The target is a bacterial four helix bundle protein.

Target sequence: MYEDINKLVVFQKAHVLVLEIYKITRHFPREEQYGLMSQMKRAAVSIPSNIAEGRARGSTKEYKRFLLIARGSLEELKYQIYLSKDLKFINQAQYEELITKVDQVGRMLNGLVRKIEG

Starting nanobody: EVQLVESGGGVVQPGGSLRLSCAASGFTLSTNVNYWYRQAAGIERELIASIHRGGITWYVDSVKGRFTISRDNSENTMYLQMNSLRAEDTGLYYCASVEVPDGDPGSHKYYWGQGTLVTVSS

Predicted starting complex, target first:
């Protein structure tokens, strides 16, 4: 019913975002291990995970439900990236690069949700 | 003396409410990012809420809509209002504050409270 997930660009971009979050958070202070570091990784992984799970469910209604969960996780991650910059865990250039990727995934998620609505 | 002191923990029935307080002395909360963590027995502590210097808040999904973090700058105190409490909310609740110094980016300063126990049981 839906495209092969390996051909789904939003899934590919979400995966890249996960890798970037793991890379950048590695250098956060150890005090954040169970705080912001942990929460950012969880939010990032949730995005492609929910895209994949929603697609696998085989109904339009379930697919949309999981895509909206992914979108919520993306918004949470967006805030956490901003907080990371404000705390000076990342610099302005790193912030801008990450937000560009977040916004790209966001636009793709919104487009996908609109497409399956009808 | 530089310290954070939590209060307001106690025993409450499911569905009940508690308000935790975190009073700071020796530094200013309003210029920091402030956190609430919780730690259930045998589990690593979990960040559950934060309030940013500009007043922007964040919550982990399991407490969103039930818990509210706030800060009273005149009292140098932050709060966690916990409504609709559940058994799984039982644990030690810690406040923390992170100060970002103007100098070296790697020299963040963390302050931790001692924890206040919340028990949700029927």
């Amino acid at each position: 019913m839906y495209e092969d997930i390996n051909k789904l660009v939003v899934f590919q971009k979400a995966h890249v975002l996960v890798l970037e979050i793991y890379k950048i958070t590695r250098h956060f202070p150890r005090e954040e291990q169970y705080g912001l570091m942990s929460q950012m990784k969880r939010a990032a992984v949730s995005i492609p995970s929910n895209i994949a799970e929603g697609r696998a469910r085989g109904s339009t209604k379930e697919y949309k439900r999981f895509l909206l969960i992914a979108r919520g996780s993306l918004e949470e991650l967006k805030y956490q990236i901003y907080l990371s910059k404000d705390l000076k865990f990342i610099n302005q250039a790193q912030y801008e690069e990450l937000i560009t990727k977040v916004d790209q995934v966001g636009r793709m998620l919104n487009g996908l949700v609109r497409k399956i609505e009808g | 003396e530089v310290q954070l002191v939590e209060s307001g923990g106690g025993v409450v029935q499911p569905g009940g409410s508690l308000r935790l307080s975190c009073a700071a002395s020796g530094f200013t909360l309003s210029t920091n990012v402030n956190y609430w963590y919780r730690q259930a027995a045998g589990i690593e502590r979990e960040l559950i809420a934060s309030i940013h210097r500009g007043g922007i808040t964040w919550y982990v999904d399991s407490v969103k809509g039930r818990f509210t973090i706030s800060r009273d700058n005149s009292e140098n105190t932050m709060y966690l209002q916990m409504n609709s409490l559940r058994a799984e909310d039982t644990g030690l609740y810690y406040c923390a504050s992170v100060e970002v110094p103007d100098g070296d980016p790697g020299s963040h300063k963390y302050y931790w409270g001692q924890g206040t126990l919340v028990t949700v049981s029927s």

None of these binders was made or tested, so every structure and every effect on binding is a prediction.

We begin with D102T/Y110A, and these mutations severely compromise predicted affinity. In the starting nanobody, our template, Y110 of CDR3 lies against target E31 and E32 and hydrogen bonds to E32, while D102 only grazes target K88. Alanine removes both ring and hydroxyl, which makes it the likelier culprit. The variant has no reliable pose, so we can reason only from the old contacts.

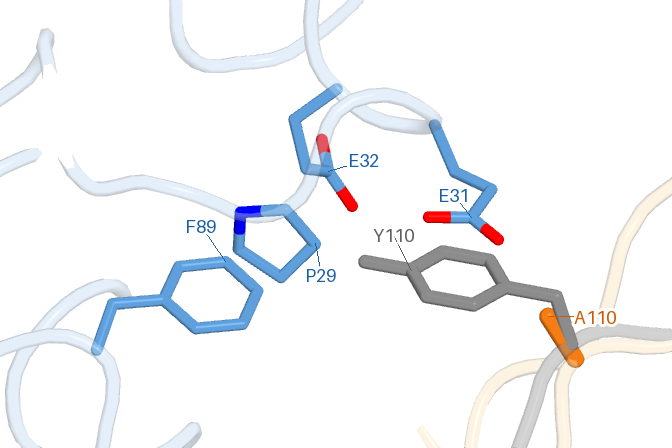
Y110A on the template's pose near target P29, E31, E32 and F89, with the old side chain gray, the new one orange and target residues blue. Only one of the repeated predictions is pictured each time, with dashes for its possible hydrogen bonds; the text follows the consensus of the predictions, so the two can differ.

Introducing H52L/I56N into CDR2 decreases predicted affinity. Binder H52 touches target L83 and hydrogen bonds to D86, and binder I56 rests on target Y79. Leucine cannot make that bond, and asparagine offers the ring less nonpolar surface. Either could matter, and we keep the template.

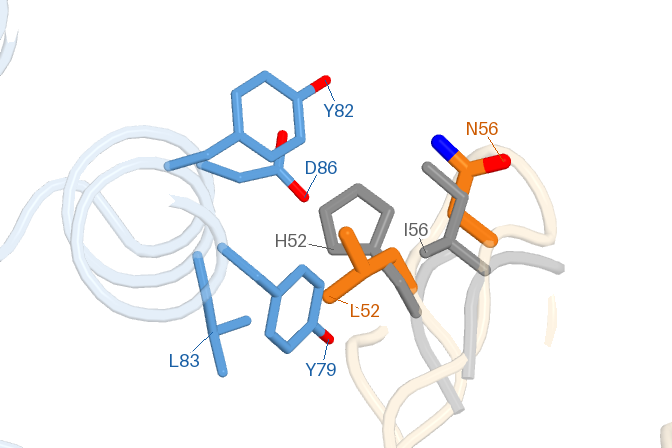
H52L/I56N beside target Y79, Y82, L83 and D86.

For V98I/D102W/H108M/Y110N, the model gives greatly impaired binding. Binder V98 and D102 hardly reach the target, but H108 sits against target F89 and hydrogen bonds to the backbone of L87. Methionine would give up that bond just as position 110 loses its ring, plausibly loosening CDR3.

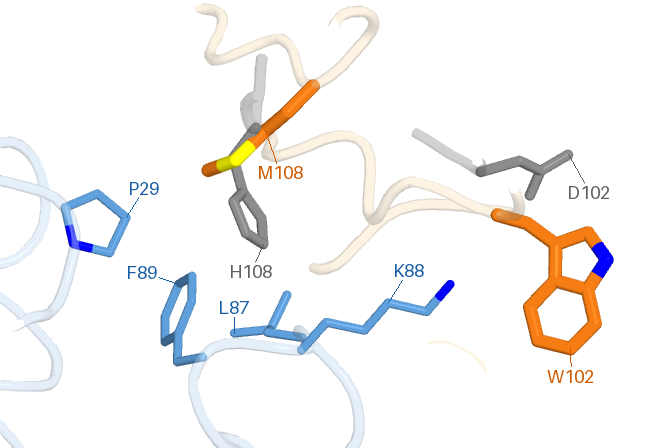
D102W/H108M on the template's pose, with target P29, L87, K88 and F89.

The D102N/P105G/H108I/Y110F mutations sharply reduce computed affinity. Here binder position 110 keeps its ring but lacks the hydroxyl for target E32, and isoleucine at 108 cannot bond to the target backbone. Binder P105 only brushes target K88, though glycine there might make the loop floppier.

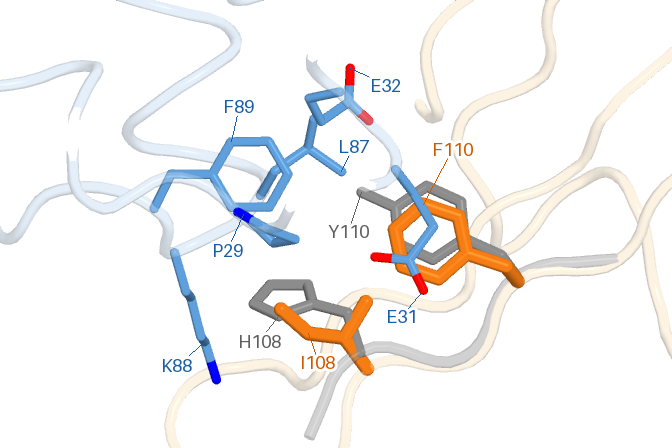
H108I/Y110F on the template's pose, with target P29, E31, E32, L87, K88 and F89.

Putting I56Y/H108I into the binder lowers expected affinity a great deal. Again we remove the histidine that bonds to target L87, this time while placing a bulkier side chain next to target Y79. The lost bond and crowding are both reasonable suspects.

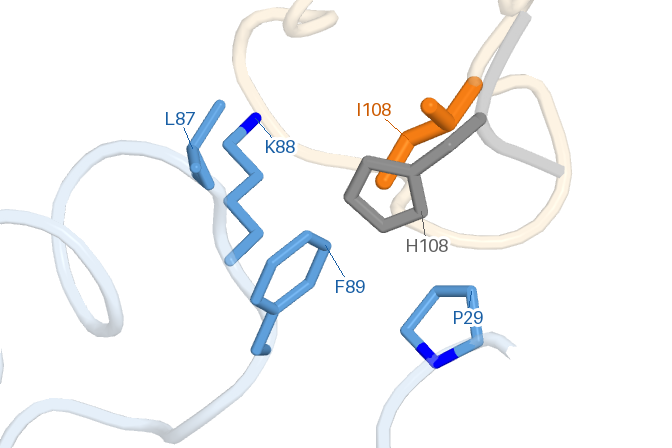
H108I on the template's pose, with target P29, L87, K88 and F89.

The prediction for R53A/Y110F is much weaker binding. Binder R53, in CDR2, forms a salt bridge with target D86, which alanine cannot do. Phenylalanine could still cover target E31 and E32, but without the hydrogen bond. Since both loops lose a polar contact, we cannot divide the cost between them.

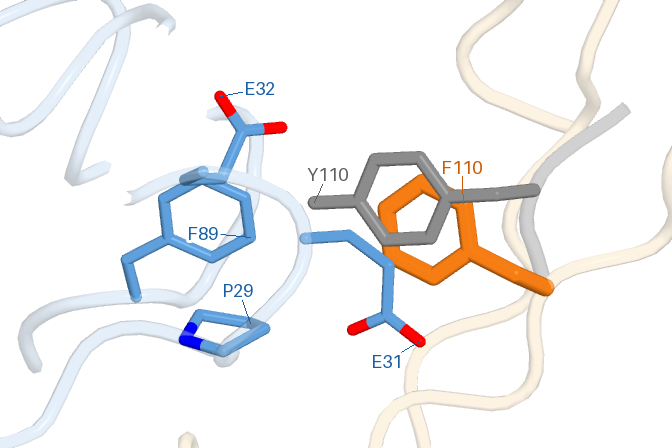
Y110F beside target P29, E31, E32 and F89.

The Y35L/H52M/R53Y/W58M mutations badly compromise modelled affinity. Binder Y35, in CDR1, hydrogen bonds to target E32. Binder W58, in CDR2, spreads across target Q39, E76 and Y79 and bonds to E76. With H52 and R53 also replaced opposite target D86, the variant disturbs partners for acidic groups across the site.

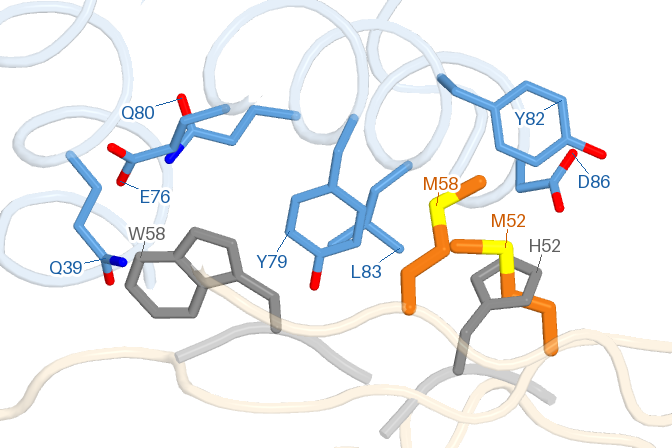
H52M/W58M among target Q39, E76, Y79, Q80, Y82, L83 and D86.

Introducing S50R/R53Y/I56R/Y110A greatly decreases predicted affinity. Binder S50 just reaches target Y79, where I56 also rests, so a pair of arginines might crowd that spot. But the salt bridge to target D86 and the ring over target E32 go too, and no single mutation can be blamed.

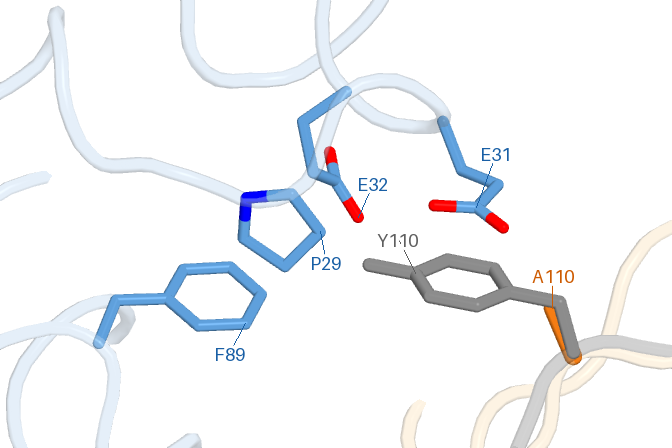
Y110A on the template's pose, with target P29, E31, E32 and F89.

For V98Y/V100L, the model returns strongly impaired binding. In CDR3, V100 nestles against target L87 and K88, while V98 lightly touches L87. Both replacements are larger and lack valine's branching next to the backbone, so I suspect a problem of space or loop shape.

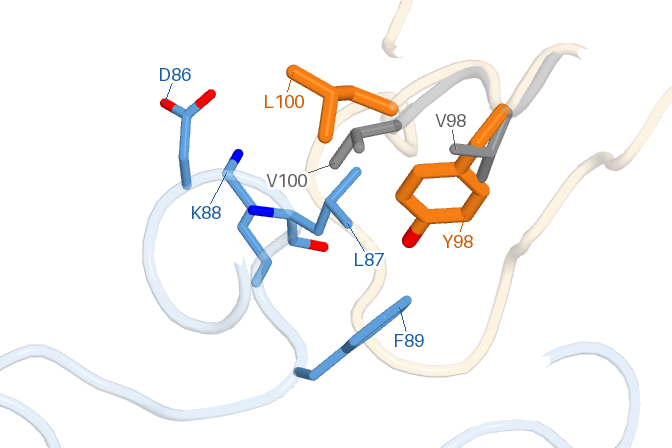
V98Y/V100L on the template's pose, with target D86, L87, K88 and F89.

The Y35E/I56N mutations cut predicted affinity steeply. Where binder Y35 offers a hydrogen bond to target E32, glutamate would set one negative charge near another. Asparagine at binder position 56 probably also thins the packing against target Y79.

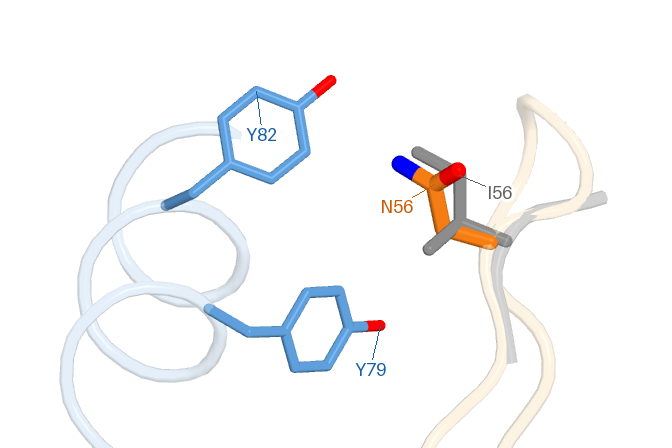
I56N on the template's pose, with target Y79 and Y82.

Bringing V98E/H108T into CDR3 causes a large drop in computed affinity. Glutamate puts a charge near the nonpolar side chain of target L87. Threonine is polar, but it may be too short to reproduce histidine's reach to the L87 backbone and its contact with target F89.

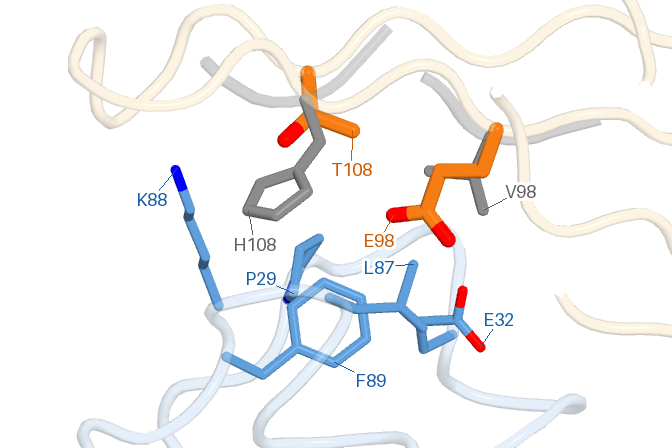
V98E/H108T on the template's pose, with target P29, E32, L87, K88 and F89.

The model's answer for P105W/Y110R is far poorer binding. You might expect arginine to suit target E31 and E32, yet a favorable charge need not replace the fit of a tyrosine ring. Alternatively, exchanging the binder's proline near target K88 for bulky tryptophan may distort CDR3.

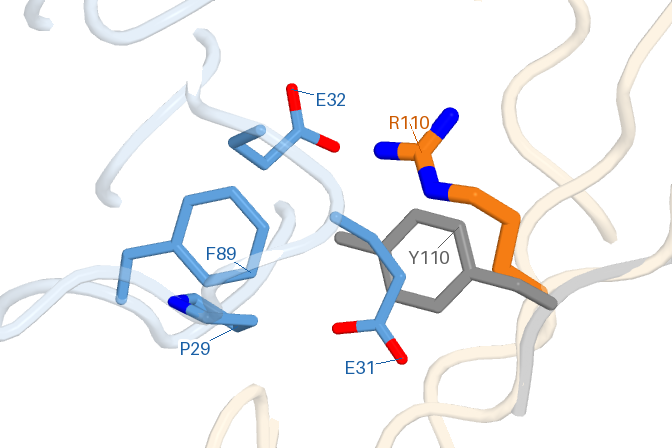
Y110R on the template's pose, with target P29, E31, E32 and F89.

The Y35K/R53S mutations heavily compromise expected affinity. Lysine could in principle pair with target E32, but it lacks the flat surface that binder Y35 lays against that residue. Serine, meanwhile, gives up the salt bridge to target D86. Any new attraction seems insufficient to cover the losses.

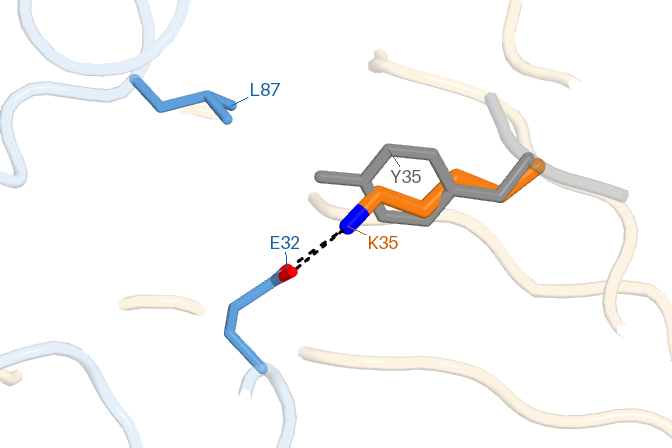
Y35K beside target E32 and L87.

Introducing S50P/V100Y/D102G/Y110N leaves predicted affinity much lower. Proline constrains the binder backbone near target Y79, and glycine frees it near K88. A large ring replaces the valine against target L87, and the ring over target E31 and E32 disappears. Any of these could contribute.

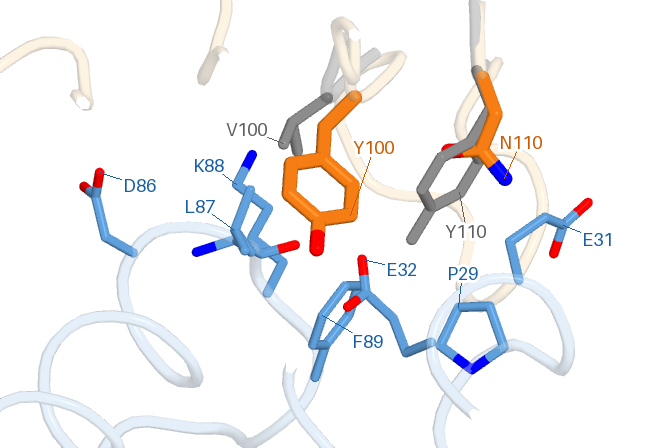
V100Y/Y110N on the template's pose, with target P29, E31, E32, D86, L87, K88 and F89.

For R53H/Y110R, modelled binding is severely impaired. Histidine is shorter than arginine and mostly neutral, so it is an unlikely salt bridge partner for target D86. Binder position 110 again trades its ring for a flexible, charged chain. Our template is still the starting nanobody.

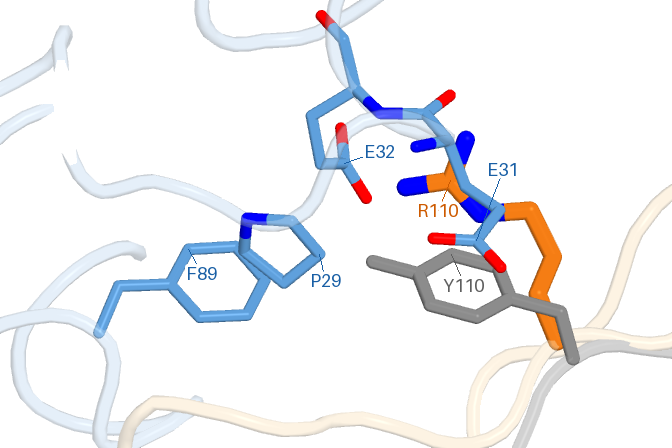
Y110R on the template's pose, with target P29, E31, E32 and F89.

The R53Y/D102N mutations strongly boost predicted affinity, and this variant becomes the template. The contacts do not explain the gain. Binder Y53 only skims target D86, with the salt bridge gone, and N102 grazes target K88 much as aspartate does. Both mutations also appear in variants that fare badly, which shows how little a group of changes tells us about each member.

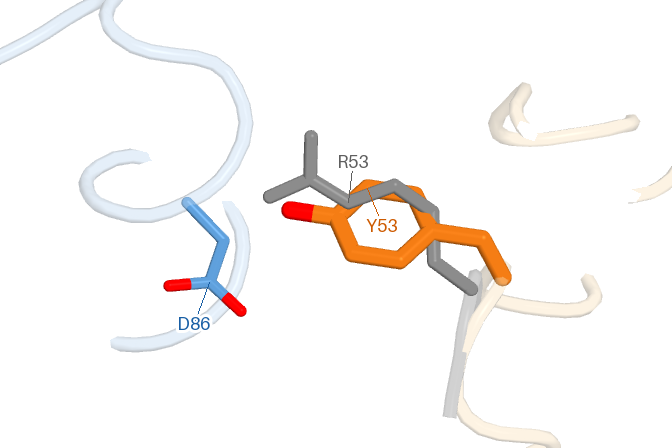
R53Y beside target D86.

Introducing H52D/Y53R/I56R/N102D into this template greatly increases predicted affinity, and we carry the variant forward. Positions 53 and 102 revert: binder R53 regains its salt bridge to target D86 and also bonds to that residue's backbone, while D102 stays at the fringe of target K88.

The new chemistry is in CDR2. Binder R56 lies along both target Y79 and Y82, where isoleucine packs against Y79 alone, and arginine's long chain and flat, charged tip generally suit aromatic rings. Binder D52 hydrogen bonds to target Y79 in place of histidine's bond to D86. It also sits near the negative charge of D86, a repulsion that the binder's nearby arginines may offset.

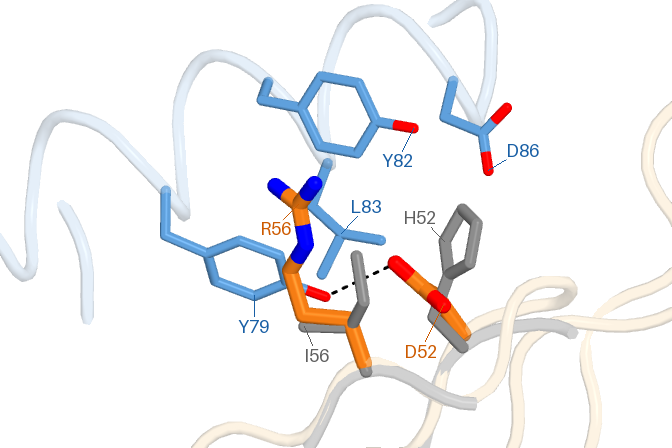
H52D/I56R beside target Y79, Y82, L83 and D86.

For R56G/V100I, the model predicts much weaker binding than for the new template. Glycine removes the side chain spanning target Y79 and Y82, which is the obvious suspect. Still, isoleucine adds bulk against target L87 and K88, and even that small change may count.

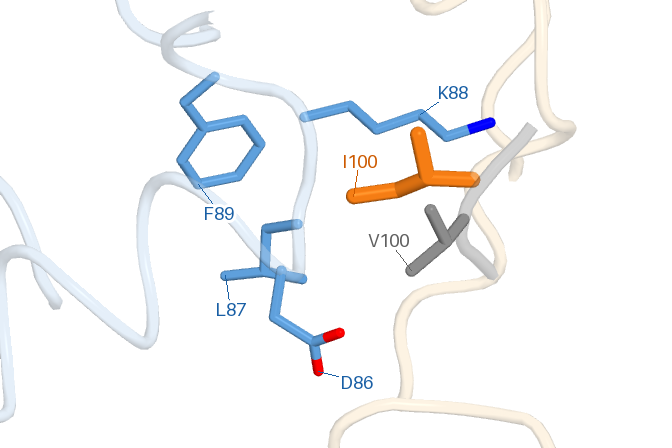
V100I on the template's pose, with target D86, L87, K88 and F89.

The W58K/H108F mutations severely compromise computed affinity, so the template stays. Lysine might pair with target E76, but it cannot match tryptophan's broad face over target Q39 and Y79. Phenylalanine keeps a ring for target F89, yet its side chain cannot bond to the L87 backbone.

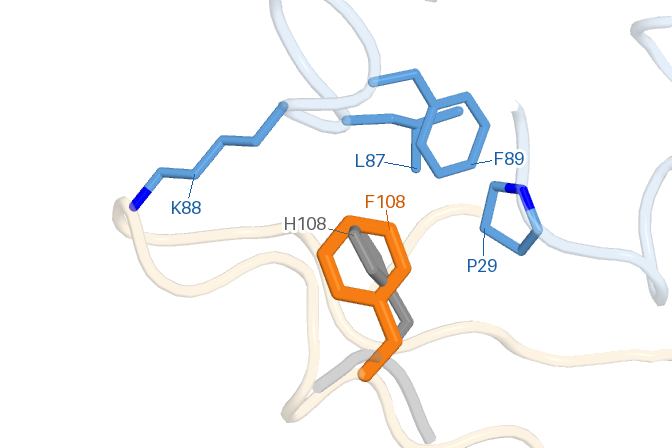
H108F on the template's pose, with target P29, L87, K88 and F89.

The best design overall is therefore the starting nanobody with H52D/I56R. It has a confidently modelled interface and far better predicted binding than the start, a gain that belongs to the pair because neither mutation is tried alone.

Final sequence: EVQLVESGGGVVQPGGSLRLSCAASGFTLSTNVNYWYRQAAGIERELIASIDRGGRTWYVDSVKGRFTISRDNSENTMYLQMNSLRAEDTGLYYCASVEVPDGDPGSHKYYWGQGTLVTVSS

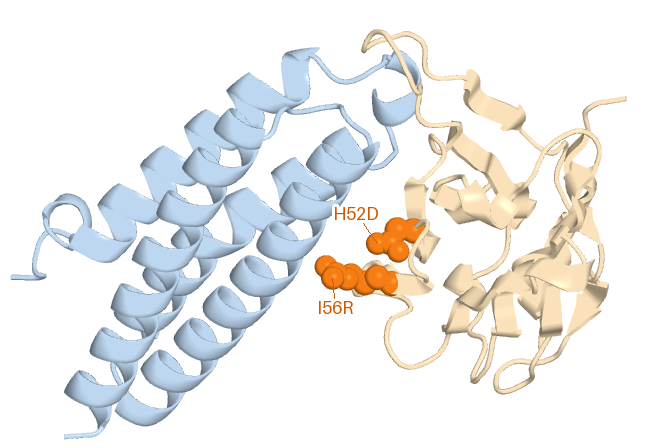
The final complex, with the target pale blue, the binder pale orange and the H52D/I56R side chains as orange spheres.

So what does this target want from a binder? In CDR2, the predictions favor aspartate at 52 together with arginine at 56, engaging target Y79 and Y82, and tryptophan at 58 across target Q39, E76 and Y79. Arginine at 53 pairs with target D86 in the best design, although one improved variant does without that salt bridge.

Elsewhere, they favor keeping rings that both pack and hydrogen bond: binder Y35 and Y110 at target E32, and binder H108 at target F89 and the L87 backbone. Compact valines at binder positions 33, 98 and 100 gather around target L87. The framework, never varied here, adds contacts with target Y34, G35 and Q39, and a salt bridge from binder D61 to target R42.

The predictions argue against replacing the rings at binder positions 35, 58, 108 and 110, even with a charge that looks complementary, and against enlarging the valines at 98 and 100. Every variant that does so fares far worse, though always with more than one mutation, so the overall pattern is firmer than the case for any single position.